# Substitutions in an antibody Fv against an SH2 domain-containing protein

The target was an SH2 domain-containing protein from Eutheria, possibly a single domain of it: QDGSLLGQPWYSGNCDRRAVESALLRLQKDGAYTVRHSSGPQGSQPLTLAVLLRGHVFNVPIRRLDGGRHYALGREGKNHEELFSSVAAMIQHYAKHPLPLVDRHSGGRQLTCLLFPTKP

The starting Fv, with heavy and light chains each numbered sequentially: VH: QVQLVESGGGVVQPGRSLRLSCAASGFTFSDYHMHWVRQAPGKGLEWVAIIFFDGGSKYYADSVKGRFTISRDNSKNTLHLQMNSLRAEDTAIYYCARLFVIVGPGGFNLILDVWGQGTTVTVSS VL: QSVLTQPPSVSEAPRQRVTISCSGSSSNIGSNGVNWYQQFPGKAPKLLIYYNNKRPSGVSDRFSGSKSGTSASLAISGLQSEDEAYYYCAALDISLAELVFGGGTKLTVL

The predicted pose of the binder on its target:
């Protein structure tokens, strides 16, 4: 539906959470990722970054910020959080810089990069 | 001036291990993701592994996953490939390459802009 | 093993134009940028074209790249004997989550 996202190799706007997670788990390639529509109450979190790493799918919200046309990755920001003018700019940044992923159950932290876009 | 030099190749029996190294000079090594690519005798190019600039993320081709480990030492400007459980089909010239990434409206472009001259690995009994 | 398909060889007379094709799919060439590498016998590959049609510094404008749909082409005009080499296309594949190469094309200048 968002015309600026169509055609991006990492955008899966027509796939729901379960379809995306199933496809990533079937692929079994660490670092494979896609961006899908968020499945819960939307508000300021219209999109979700889904990443497969070491057998687990991490679902990271992408927030749209009221102060302008900016995006931030992850839940509530901390001091010095990075802001992006677009989801594409965010993806480009993390193709070159480490992205920390935190396991919600263990609190463990892993690093990845967004080099392997996929479209289930 | 920008240079990558591979070493550590040789002749080994199947099932054995070998460790390749790649020495980088003429650029800020820690700014770049690095790649191993191989070429079997008389055959084309096959990517093997990629490692992020800080050593955090590592990715492997299916043909080597579980047997090969890529690593880097940014303090010594070196890239490594630990190759375990070698098979005859691993026989190839192994190149290290510097990776440059472009992300744009036409998608991703993973560019190998600097290559070493390669080191030869022969797996035979 | 070759996800991208290239002709095994092409040949053409000096000073003429030749094209080398690279056929892929929507999961690679159709979604991502294409590189071309030139490899002389016994030498390492060298980047020739990146992101479909861009030339790195030092590469002659006789080399050009293009992409249409799921296919890419490398064109070489004004052929010279020093253009004899193997040429490989490459792209990222979003179904395999891997960098894939074509099988290579040997160019002979007659």
């Amino acid at each position: 539906q968002d015309g600026s996202l169509l055609g991006q190799p990492w955008y899966s706007g027509n796939c729901d959470r379960r379809a995306v997670e199933s496809a990533l788990l079937r692929l079994q390639k660490d670092g494979a990722y896609t961006v899908r529509h968020s499945s819960g109450p939307q508000g300021s979190q219209p999109l979700t970054l889904a990443v497969l790493l070491r057998g687990h799918v991490f679902n990271v919200p992408i927030r749209r910020l009221d102060g302008g046309r900016h995006y931030a990755l992850g839940r509530e920001g901390k001091n010095h959080e990075e802001l992006f003018s677009s989801v594409a700019a965010m993806i480009q940044h993390y193709a070159k810089h480490p992205l920390p992923l935190v396991d919600r159950h263990s609190g463990g932290r892993q690093l990845t990069c967004l080099l392997f876009p996929t479209k289930p | 001036q920008v240079q990558l030099v591979e070493s550590g190749g040789g002749v080994v029996q199947p099932g054995r291990s070998l460790r390749l190294s790649c020495a980088a000079s003429g650029f800020t090594f820690s700014d770049y993701h690095m790649h191993w690519v191989r070429q079997a005798p008389g055959k084309g190019l096959e990517w093997v592994a990629i490692i992020f600039f800080d050593g955090g993320s590592k990715y492997y081709a299916d043909s080597v996953k579980g047997r090969f480990t890529i690593s880097r030492d940014n303090s010594k400007n070196t890239l490594h490939l630990q190759m375990n459980s070698l098979r005859a089909e691993d026989t190839a010239i192994y190149y290290c390459a510097r990776l440059f990434v472009i992300v744009g409206p036409g998608g991703f472009n993973l560019i190998l802009d600097v290559w070493g001259q390669g080191t030869t690995v022969t797996v035979s009994s | 093993q070759s996800v991208l398909t290239q002709p095994p060889s092409v040949s053409e007379a000096p000073r003429q134009r030749v094209t080398i094709s690279c056929s892929g799919s929507s999961s690679n060439i159709g979604s991502n940028g294409v590189n071309w590498y030139q490899q002389f016998p016994g030498k390492a590959p060298k980047l020739l074209i990146y992101y479909n049609n861009k030339r790195p510094s030092g590469v002659s404008d006789r080399f050009s790249g293009s992409k249409s749909g799921t296919s890419a082409s490398l064109a070489i005009s004004g052929l010279q004997s020093e253009d004899e080499a193997y040429y490989y296309c490459a792209a990222l594949d979003i179904s395999l989550a891997e960098l894939v190469f074509g099988g290579g094309t040997k160019l002979t200048v007659l």

All structures and binding outcomes described here were predicted by computation, and none was measured.

Mutant 1. The substitution was heavy Pro105 to Asp, in CDR-H3, where the proline only grazed target Gln8. Once it was made, the predicted interaction stayed about as strong as in the starting design, which was kept. Aspartate grazed Gln8 too, so this side chain probably lay too near the edge of the interface for a charge to matter.

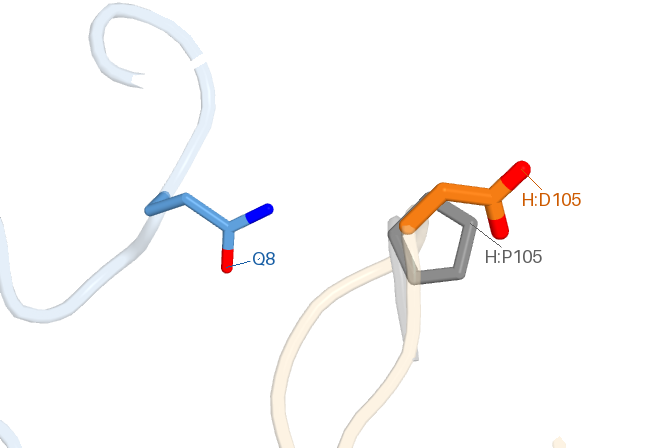
Heavy Pro105 to Asp beside target Gln8, with the old side chain gray, the new one orange and the target blue. These views use one predicted model apiece and draw its polar contacts as dashes; only those that persist from model to model count as bonds in the text.

Mutant 2. Heavy Phe52 to His was paired with light Ile94 to Gln. The phenylalanine, in CDR-H2, lay against target Cys113 and Leu115. The isoleucine, in CDR-L3, rested on target Pro117 and hydrogen-bonded to Thr118 through its backbone. The pair rendered the binder far less potent in the prediction and was discarded. No reliable bound structure emerged. Both substitutions put polar groups where nonpolar surfaces had met, a plausible cost, but their effects could not be separated.

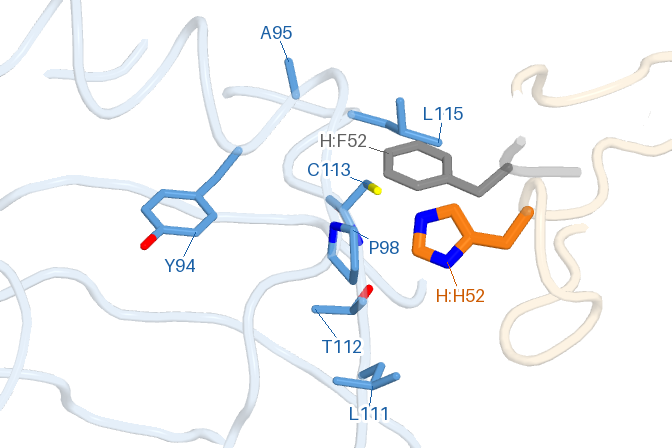
Heavy Phe52 to His among target Pro98, Thr112, Cys113 and Leu115.

Mutant 3. Heavy Asp54 to Phe replaced a CDR-H2 residue that only brushed target Pro98 and Leu111. With phenylalanine in place, predicted affinity rose, and this became the best design so far. The ring settled against target Pro98, Leu111, Thr112 and Cys113, while heavy Phe52 gained contact with target Phe116. A carboxylate is costly to strip of water, so this largely nonpolar patch probably suited an aromatic ring better.

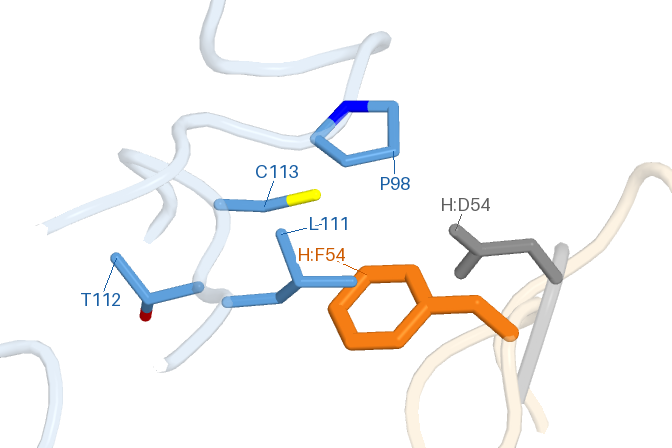
Heavy Asp54 to Phe with target Pro98, Leu111, Thr112 and Cys113.

Mutant 4. Heavy Tyr59 to Val was tried next, at a CDR-H2 site that leaned on target Asp30 and Phe116. Binding rose sharply, according to the model, and the valine was carried forward. It kept both contacts and added target Lys29, although light Ile94 lost touch with target Lys119. A compact side chain may have fitted beside the Lys29–Asp30 loop more easily than the long tyrosine.

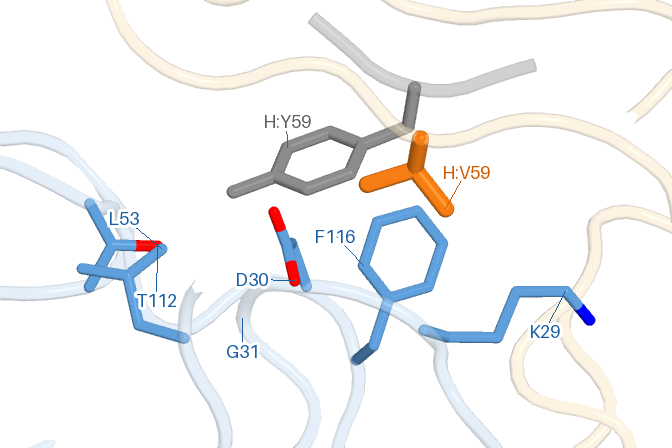
Heavy Tyr59 to Val near target Lys29, Asp30 and Phe116.

Mutant 5. The binder was altered by heavy Leu110 to Met, in CDR-H3, where leucine just reached target Leu115 and Phe116. Its predicted grip stayed about the same, and leucine was retained. The flexible methionine met both residues more fully, but heavy Phe52 lost target Phe116 and heavy Val101 lost target Leu115. Gains and losses may have cancelled.

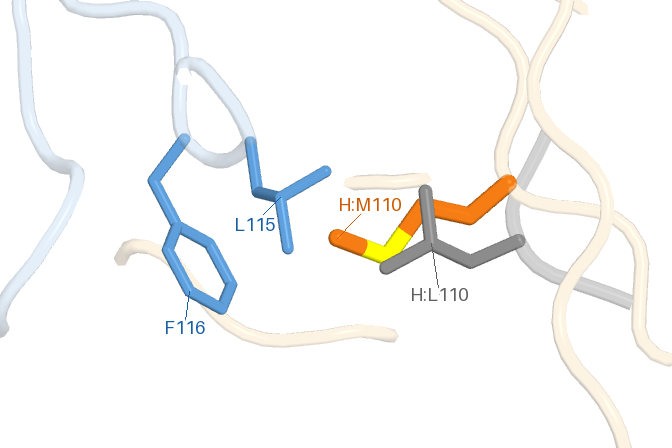
Heavy Leu110 to Met beside target Leu115 and Phe116.

Mutant 6. This mutant combined heavy Val59 to Tyr, Val101 to Ile and Gly104 to Ser. Val59 touched target Lys29, Asp30 and Phe116, Val101 touched target Leu115, and Gly104 had no lasting contact. Once these were made, the predicted interaction was severely undermined, and none was kept. Ile101 still met Leu115, and Ser104 skimmed target Gln8. Tyr59 hydrogen-bonded to target Thr112 but lost Lys29. It was the likeliest cause, since it reversed the gain of mutant 4.

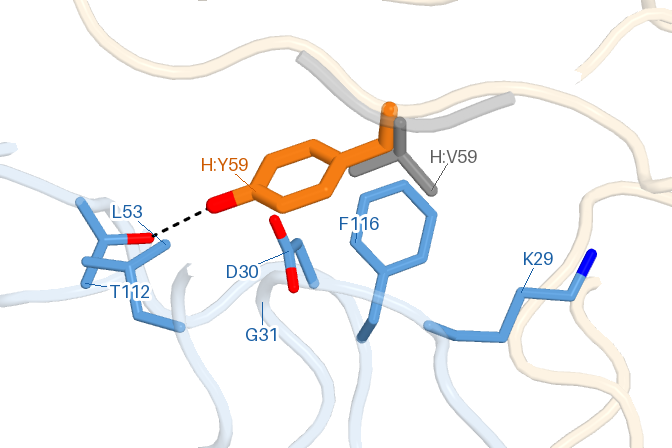
Heavy Val59 to Tyr with target Lys29, Asp30, Gly31, Thr112 and Phe116.

Mutant 7. Heavy Phe52 to Ile accompanied heavy Leu110 to Met. The phenylalanine covered target Thr112, Cys113, Leu115 and Phe116, and the leucine grazed the last two. The pair left the binder neither more nor less potent in the model and was not adopted. Ile52 gave up Phe116 but held the rest, while Met110 lay against Leu115 and Phe116. Position 52 apparently did not need a ring, at least with methionine present.

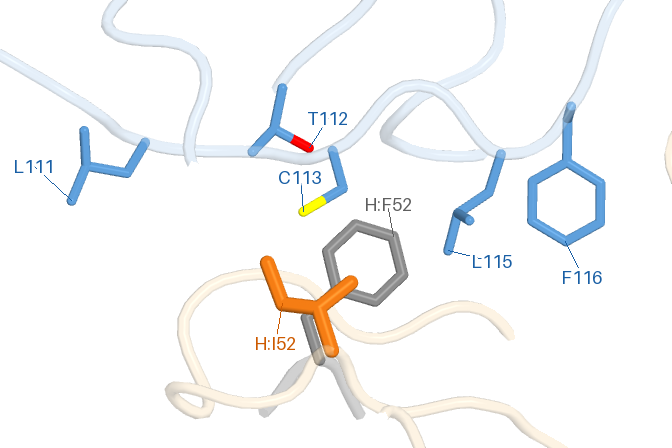
Heavy Phe52 to Ile along target Thr112, Cys113, Leu115 and Phe116.

Mutant 8. Heavy Val59 to Tyr was combined with heavy Ile102 to Val and light Ile94 to Gln. Val59 sat against target Lys29, Asp30 and Phe116, Ile102 had no persistent partner, and Ile94 rested on target Pro117. With these in the binder, predicted affinity fell steeply, and the mutant was dropped. Tyr59 hydrogen-bonded to Asp30, Val102 brushed target Gln92, and Gln94 traded Pro117 for contact and a backbone hydrogen bond with target Pro9. However, heavy Asp62 lost its salt bridge to Lys29. The new hydrogen bonds seemingly could not pay for a poorer fit.

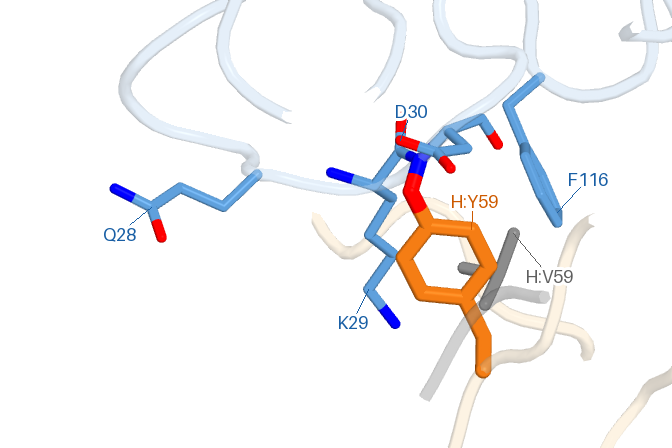
Heavy Val59 to Tyr beside target Gln28, Lys29, Asp30 and Phe116.

Mutant 9. Heavy Phe53 to Tyr was tried with light Leu92 to Asn and light Ile94 to Thr. Phe53 contacted target Pro98, Leu92 contacted target Phe116 and Pro117, and Ile94 also met Pro117. Modelled binding dropped, so the best design so far stood. Tyr53 kept Pro98, and Thr94 reached more of the target, including Pro9, Thr118 and Lys119. Asn92, though, lost Phe116 and only skimmed Leu115 and Pro117, and the salt bridge from heavy Asp62 disappeared. Replacing leucine with an amide on this nonpolar surface may have contributed.

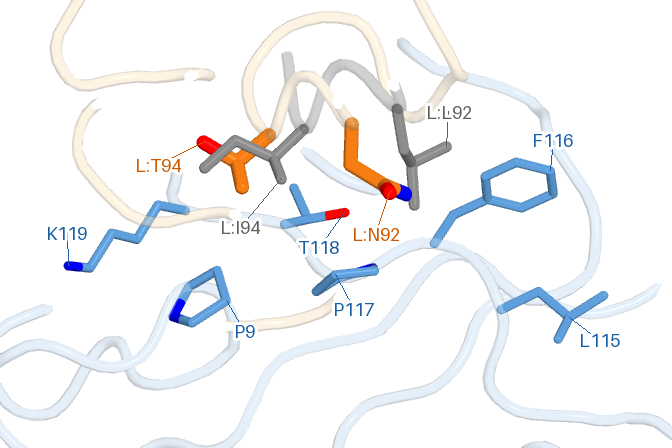
Light Ile94 to Thr and Leu92 to Asn near target Pro9, Phe116, Pro117, Thr118 and Lys119.

Mutant 10. The binder was altered by heavy His33 to Tyr and light Ala97 to Gly. The histidine, in CDR-H1, lay against target Leu115, and the alanine, in CDR-L3, against target Leu27, Lys29 and Phe116. Its predicted grip was greatly loosened, and the pair was rejected. The model found no dependable binding arrangement. The larger tyrosine may have crowded Leu115, or glycine may have relaxed its loop, and this mutant alone could not distinguish them.

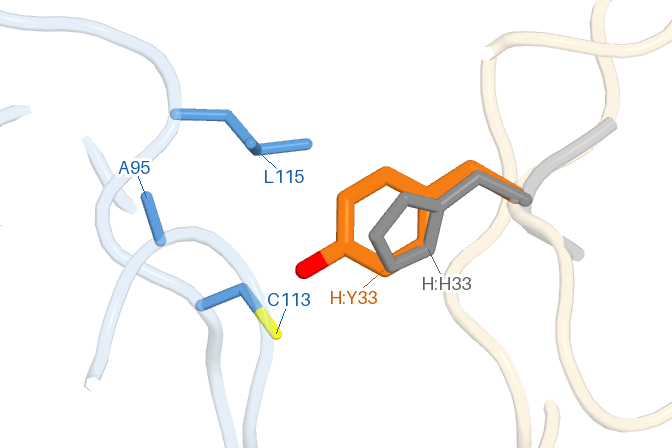
Heavy His33 to Tyr, overlaid on the earlier design's pose, with target Ala95, Cys113 and Leu115.

Mutant 11. Light Ser95 to Met, Leu96 to Gln and Ala97 to Ile changed a stretch of CDR-L3. Ser95 brushed target Leu27, the Leu96 backbone hydrogen-bonded to target Lys29, and Ala97 met Leu27, Lys29 and Phe116. Once these were made, the predicted interaction was weakened, and they were set aside. Met95 remained peripheral, Gln96 kept the backbone bond, and Ile97 extended to target Ala32 and Thr118. Meanwhile heavy Val59 lost target Asp30, and light Glu98 lost packing against Lys29. The added bulk may have displaced neighbors from that target loop.

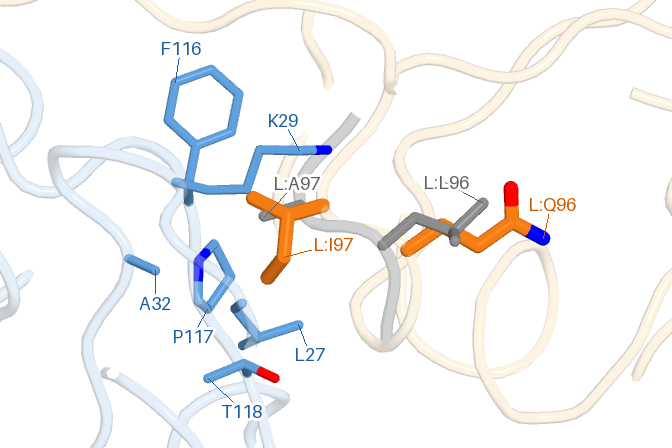
Light Ala97 to Ile and Leu96 to Gln with target Leu27, Lys29, Ala32, Phe116 and Thr118.

Mutant 12. Light Ser31 to Ala changed a CDR-L1 residue in glancing contact with target Pro9. It left predicted potency essentially unchanged, and serine was retained. Alanine made the same faint contact, suggesting that the hydroxyl contributed little.

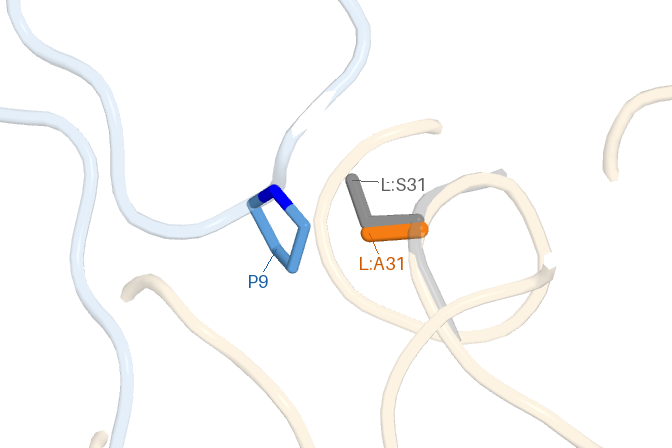
Light Ser31 to Ala beside target Pro9.

Mutant 13. The substitutions were light Asn32 to Ser, Ile94 to Met and Ser95 to Val. Asn32 grazed target Pro9, Ile94 rested on target Pro117, and Ser95 grazed target Leu27. With these in place, computed affinity fell a long way, and none was carried forward. Ser32 lost steady contact, Met94 touched Pro9 as well as Pro117, and Val95 still grazed Leu27. Heavy Phe52, Phe54 and Val101 also lost contacts, but similar losses had been harmless in mutant 5, so the contacts did not explain the fall.

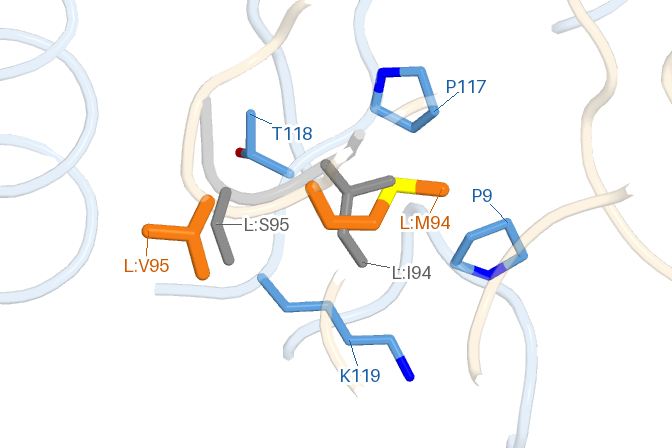
Light Ile94 to Met and Ser95 to Val near target Pro9, Pro117, Thr118 and Lys119.

Mutant 14. Heavy Phe52 to Ile was tried with light Ala97 to Gly. Phe52 covered target Thr112, Cys113, Leu115 and Phe116, and Ala97 met target Leu27, Lys29 and Phe116. Binding rose, according to the model, and this became the best design so far. Ile52 kept only Thr112 and Cys113, and Gly97 touched its partners lightly. Elsewhere, heavy Trp47 reached Phe116, heavy Phe53 reached target His97, and heavy His33 hydrogen-bonded to the backbone of target Ala95. Smaller side chains may have let the surfaces settle together, though neither substitution could be credited alone. The tolerance of glycine here also pointed to heavy Tyr33 as the problem in mutant 10.

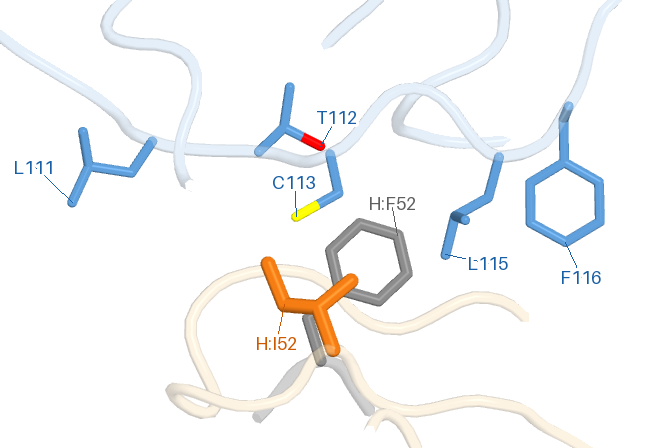
Heavy Phe52 to Ile with target Leu111, Thr112, Cys113, Leu115 and Phe116.

Mutant 15. The binder was altered by heavy Val59 to Tyr alone, where valine contacted target Lys29, Asp30 and Phe116. Its predicted grip was greatly loosened, and valine stayed. Tyrosine lost Lys29, and heavy Trp47 lost Phe116. This isolated the substitution shared by mutants 6 and 8 and supported the inference that tyrosine was too bulky here, whatever hydrogen bonds it made.

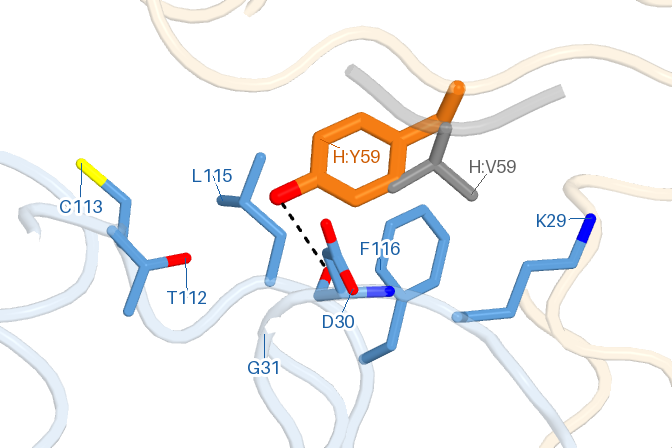
Heavy Val59 to Tyr among target Lys29, Asp30, Gly31, Thr112 and Phe116.

Mutant 16. This mutant combined heavy Ile50 to Val, Ile102 to Glu and Leu110 to Met. Ile50 lay against target Phe116, while Ile102 and Leu110 only brushed target Gln92 and Leu115, respectively. Once these were made, the predicted interaction was strengthened, giving a new best design so far. Val50 kept Phe116, Glu102 stayed marginal, Met110 met Leu115 and Phe116, and heavy Phe108 gained target Leu114. Methionine had brought no gain in mutant 5, so the benefit may have come from the other substitutions or from the combination.

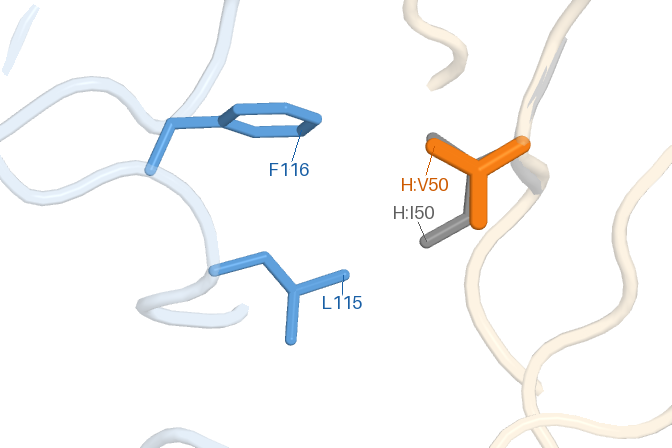
Heavy Ile50 to Val beside target Leu115 and Phe116.

Mutant 17. Heavy Gly56 to Ser was paired with heavy Phe100 to Ile. The glycine backbone hydrogen-bonded to target Arg54, and the phenylalanine skimmed target Lys96. The pair made the binder neither more nor less potent in the prediction and was not kept. Ser56 preserved the Arg54 bond and added one to the backbone of target Leu111, while Ile100 had no steady contact. The extra bond probably gained little over bonding to water.

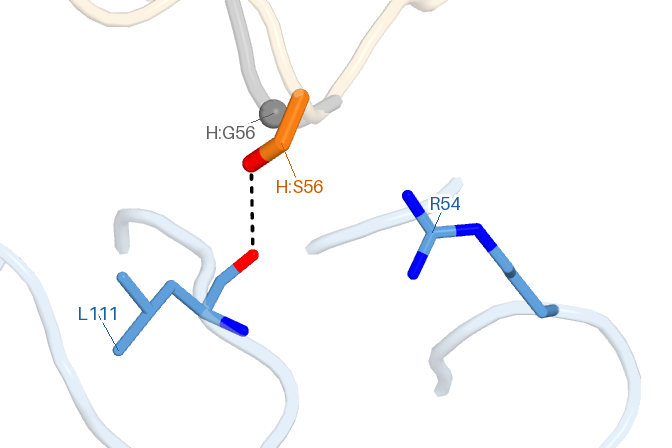
Heavy Gly56 to Ser with target Arg54 and Leu111.

The best design overall was mutant 16, predicted to bind far better than the start, with a confidently modelled interface. It carried heavy Val50, Ile52, Phe54, Val59, Glu102 and Met110, and light Gly97.

Its sequence was: VH: QVQLVESGGGVVQPGRSLRLSCAASGFTFSDYHMHWVRQAPGKGLEWVAVIIFFGGSKVYADSVKGRFTISRDNSKNTLHLQMNSLRAEDTAIYYCARLFVEVGPGGFNMILDVWGQGTTVTVSS VL: QSVLTQPPSVSEAPRQRVTISCSGSSSNIGSNGVNWYQQFPGKAPKLLIYYNNKRPSGVSDRFSGSKSGTSASLAISGLQSEDEAYYYCAALDISLGELVFGGGTKLTVL

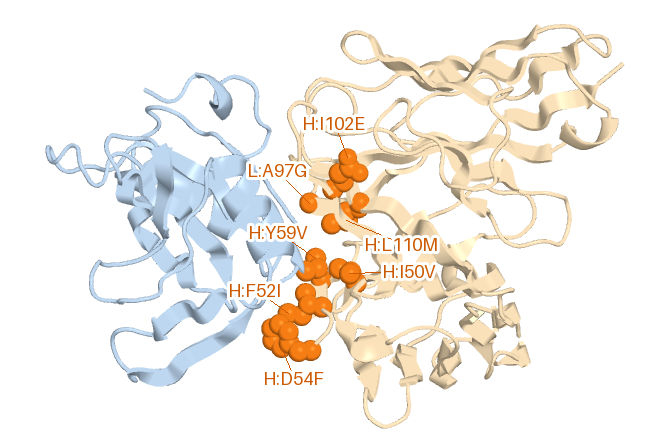
The final complex, with the target pale blue, the binder pale orange and side chains that differ from the start as orange spheres.

The predictions favored close nonpolar packing along the target from Leu111 to Pro117. Heavy Trp47, Val50, Val59, Phe108 and Met110, with light Leu92 and Ile94, covered target Leu115, Phe116 and Pro117 between them. The clearest gains came from an aromatic ring at heavy 54, against target Pro98 and Leu111, and a compact valine at heavy 59, beside target Lys29 and Asp30. Isoleucine at heavy 52 and glycine at light 97 were favored together. Heavy Asp62 and light Glu98 supplied negative charge for target Lys29, and heavy His33 bonded to the backbone of target Ala95.

The predictions argued most firmly against tyrosine at heavy 59. On weaker evidence from combined substitutions, they also disfavored tyrosine at heavy 33, added bulk at light 95 to 97, and polar side chains at heavy 52 or light 92 and 94. Changes at the rim, such as heavy 105 and light 31, mattered little, and extra hydrogen bonds were no guarantee of better predicted binding.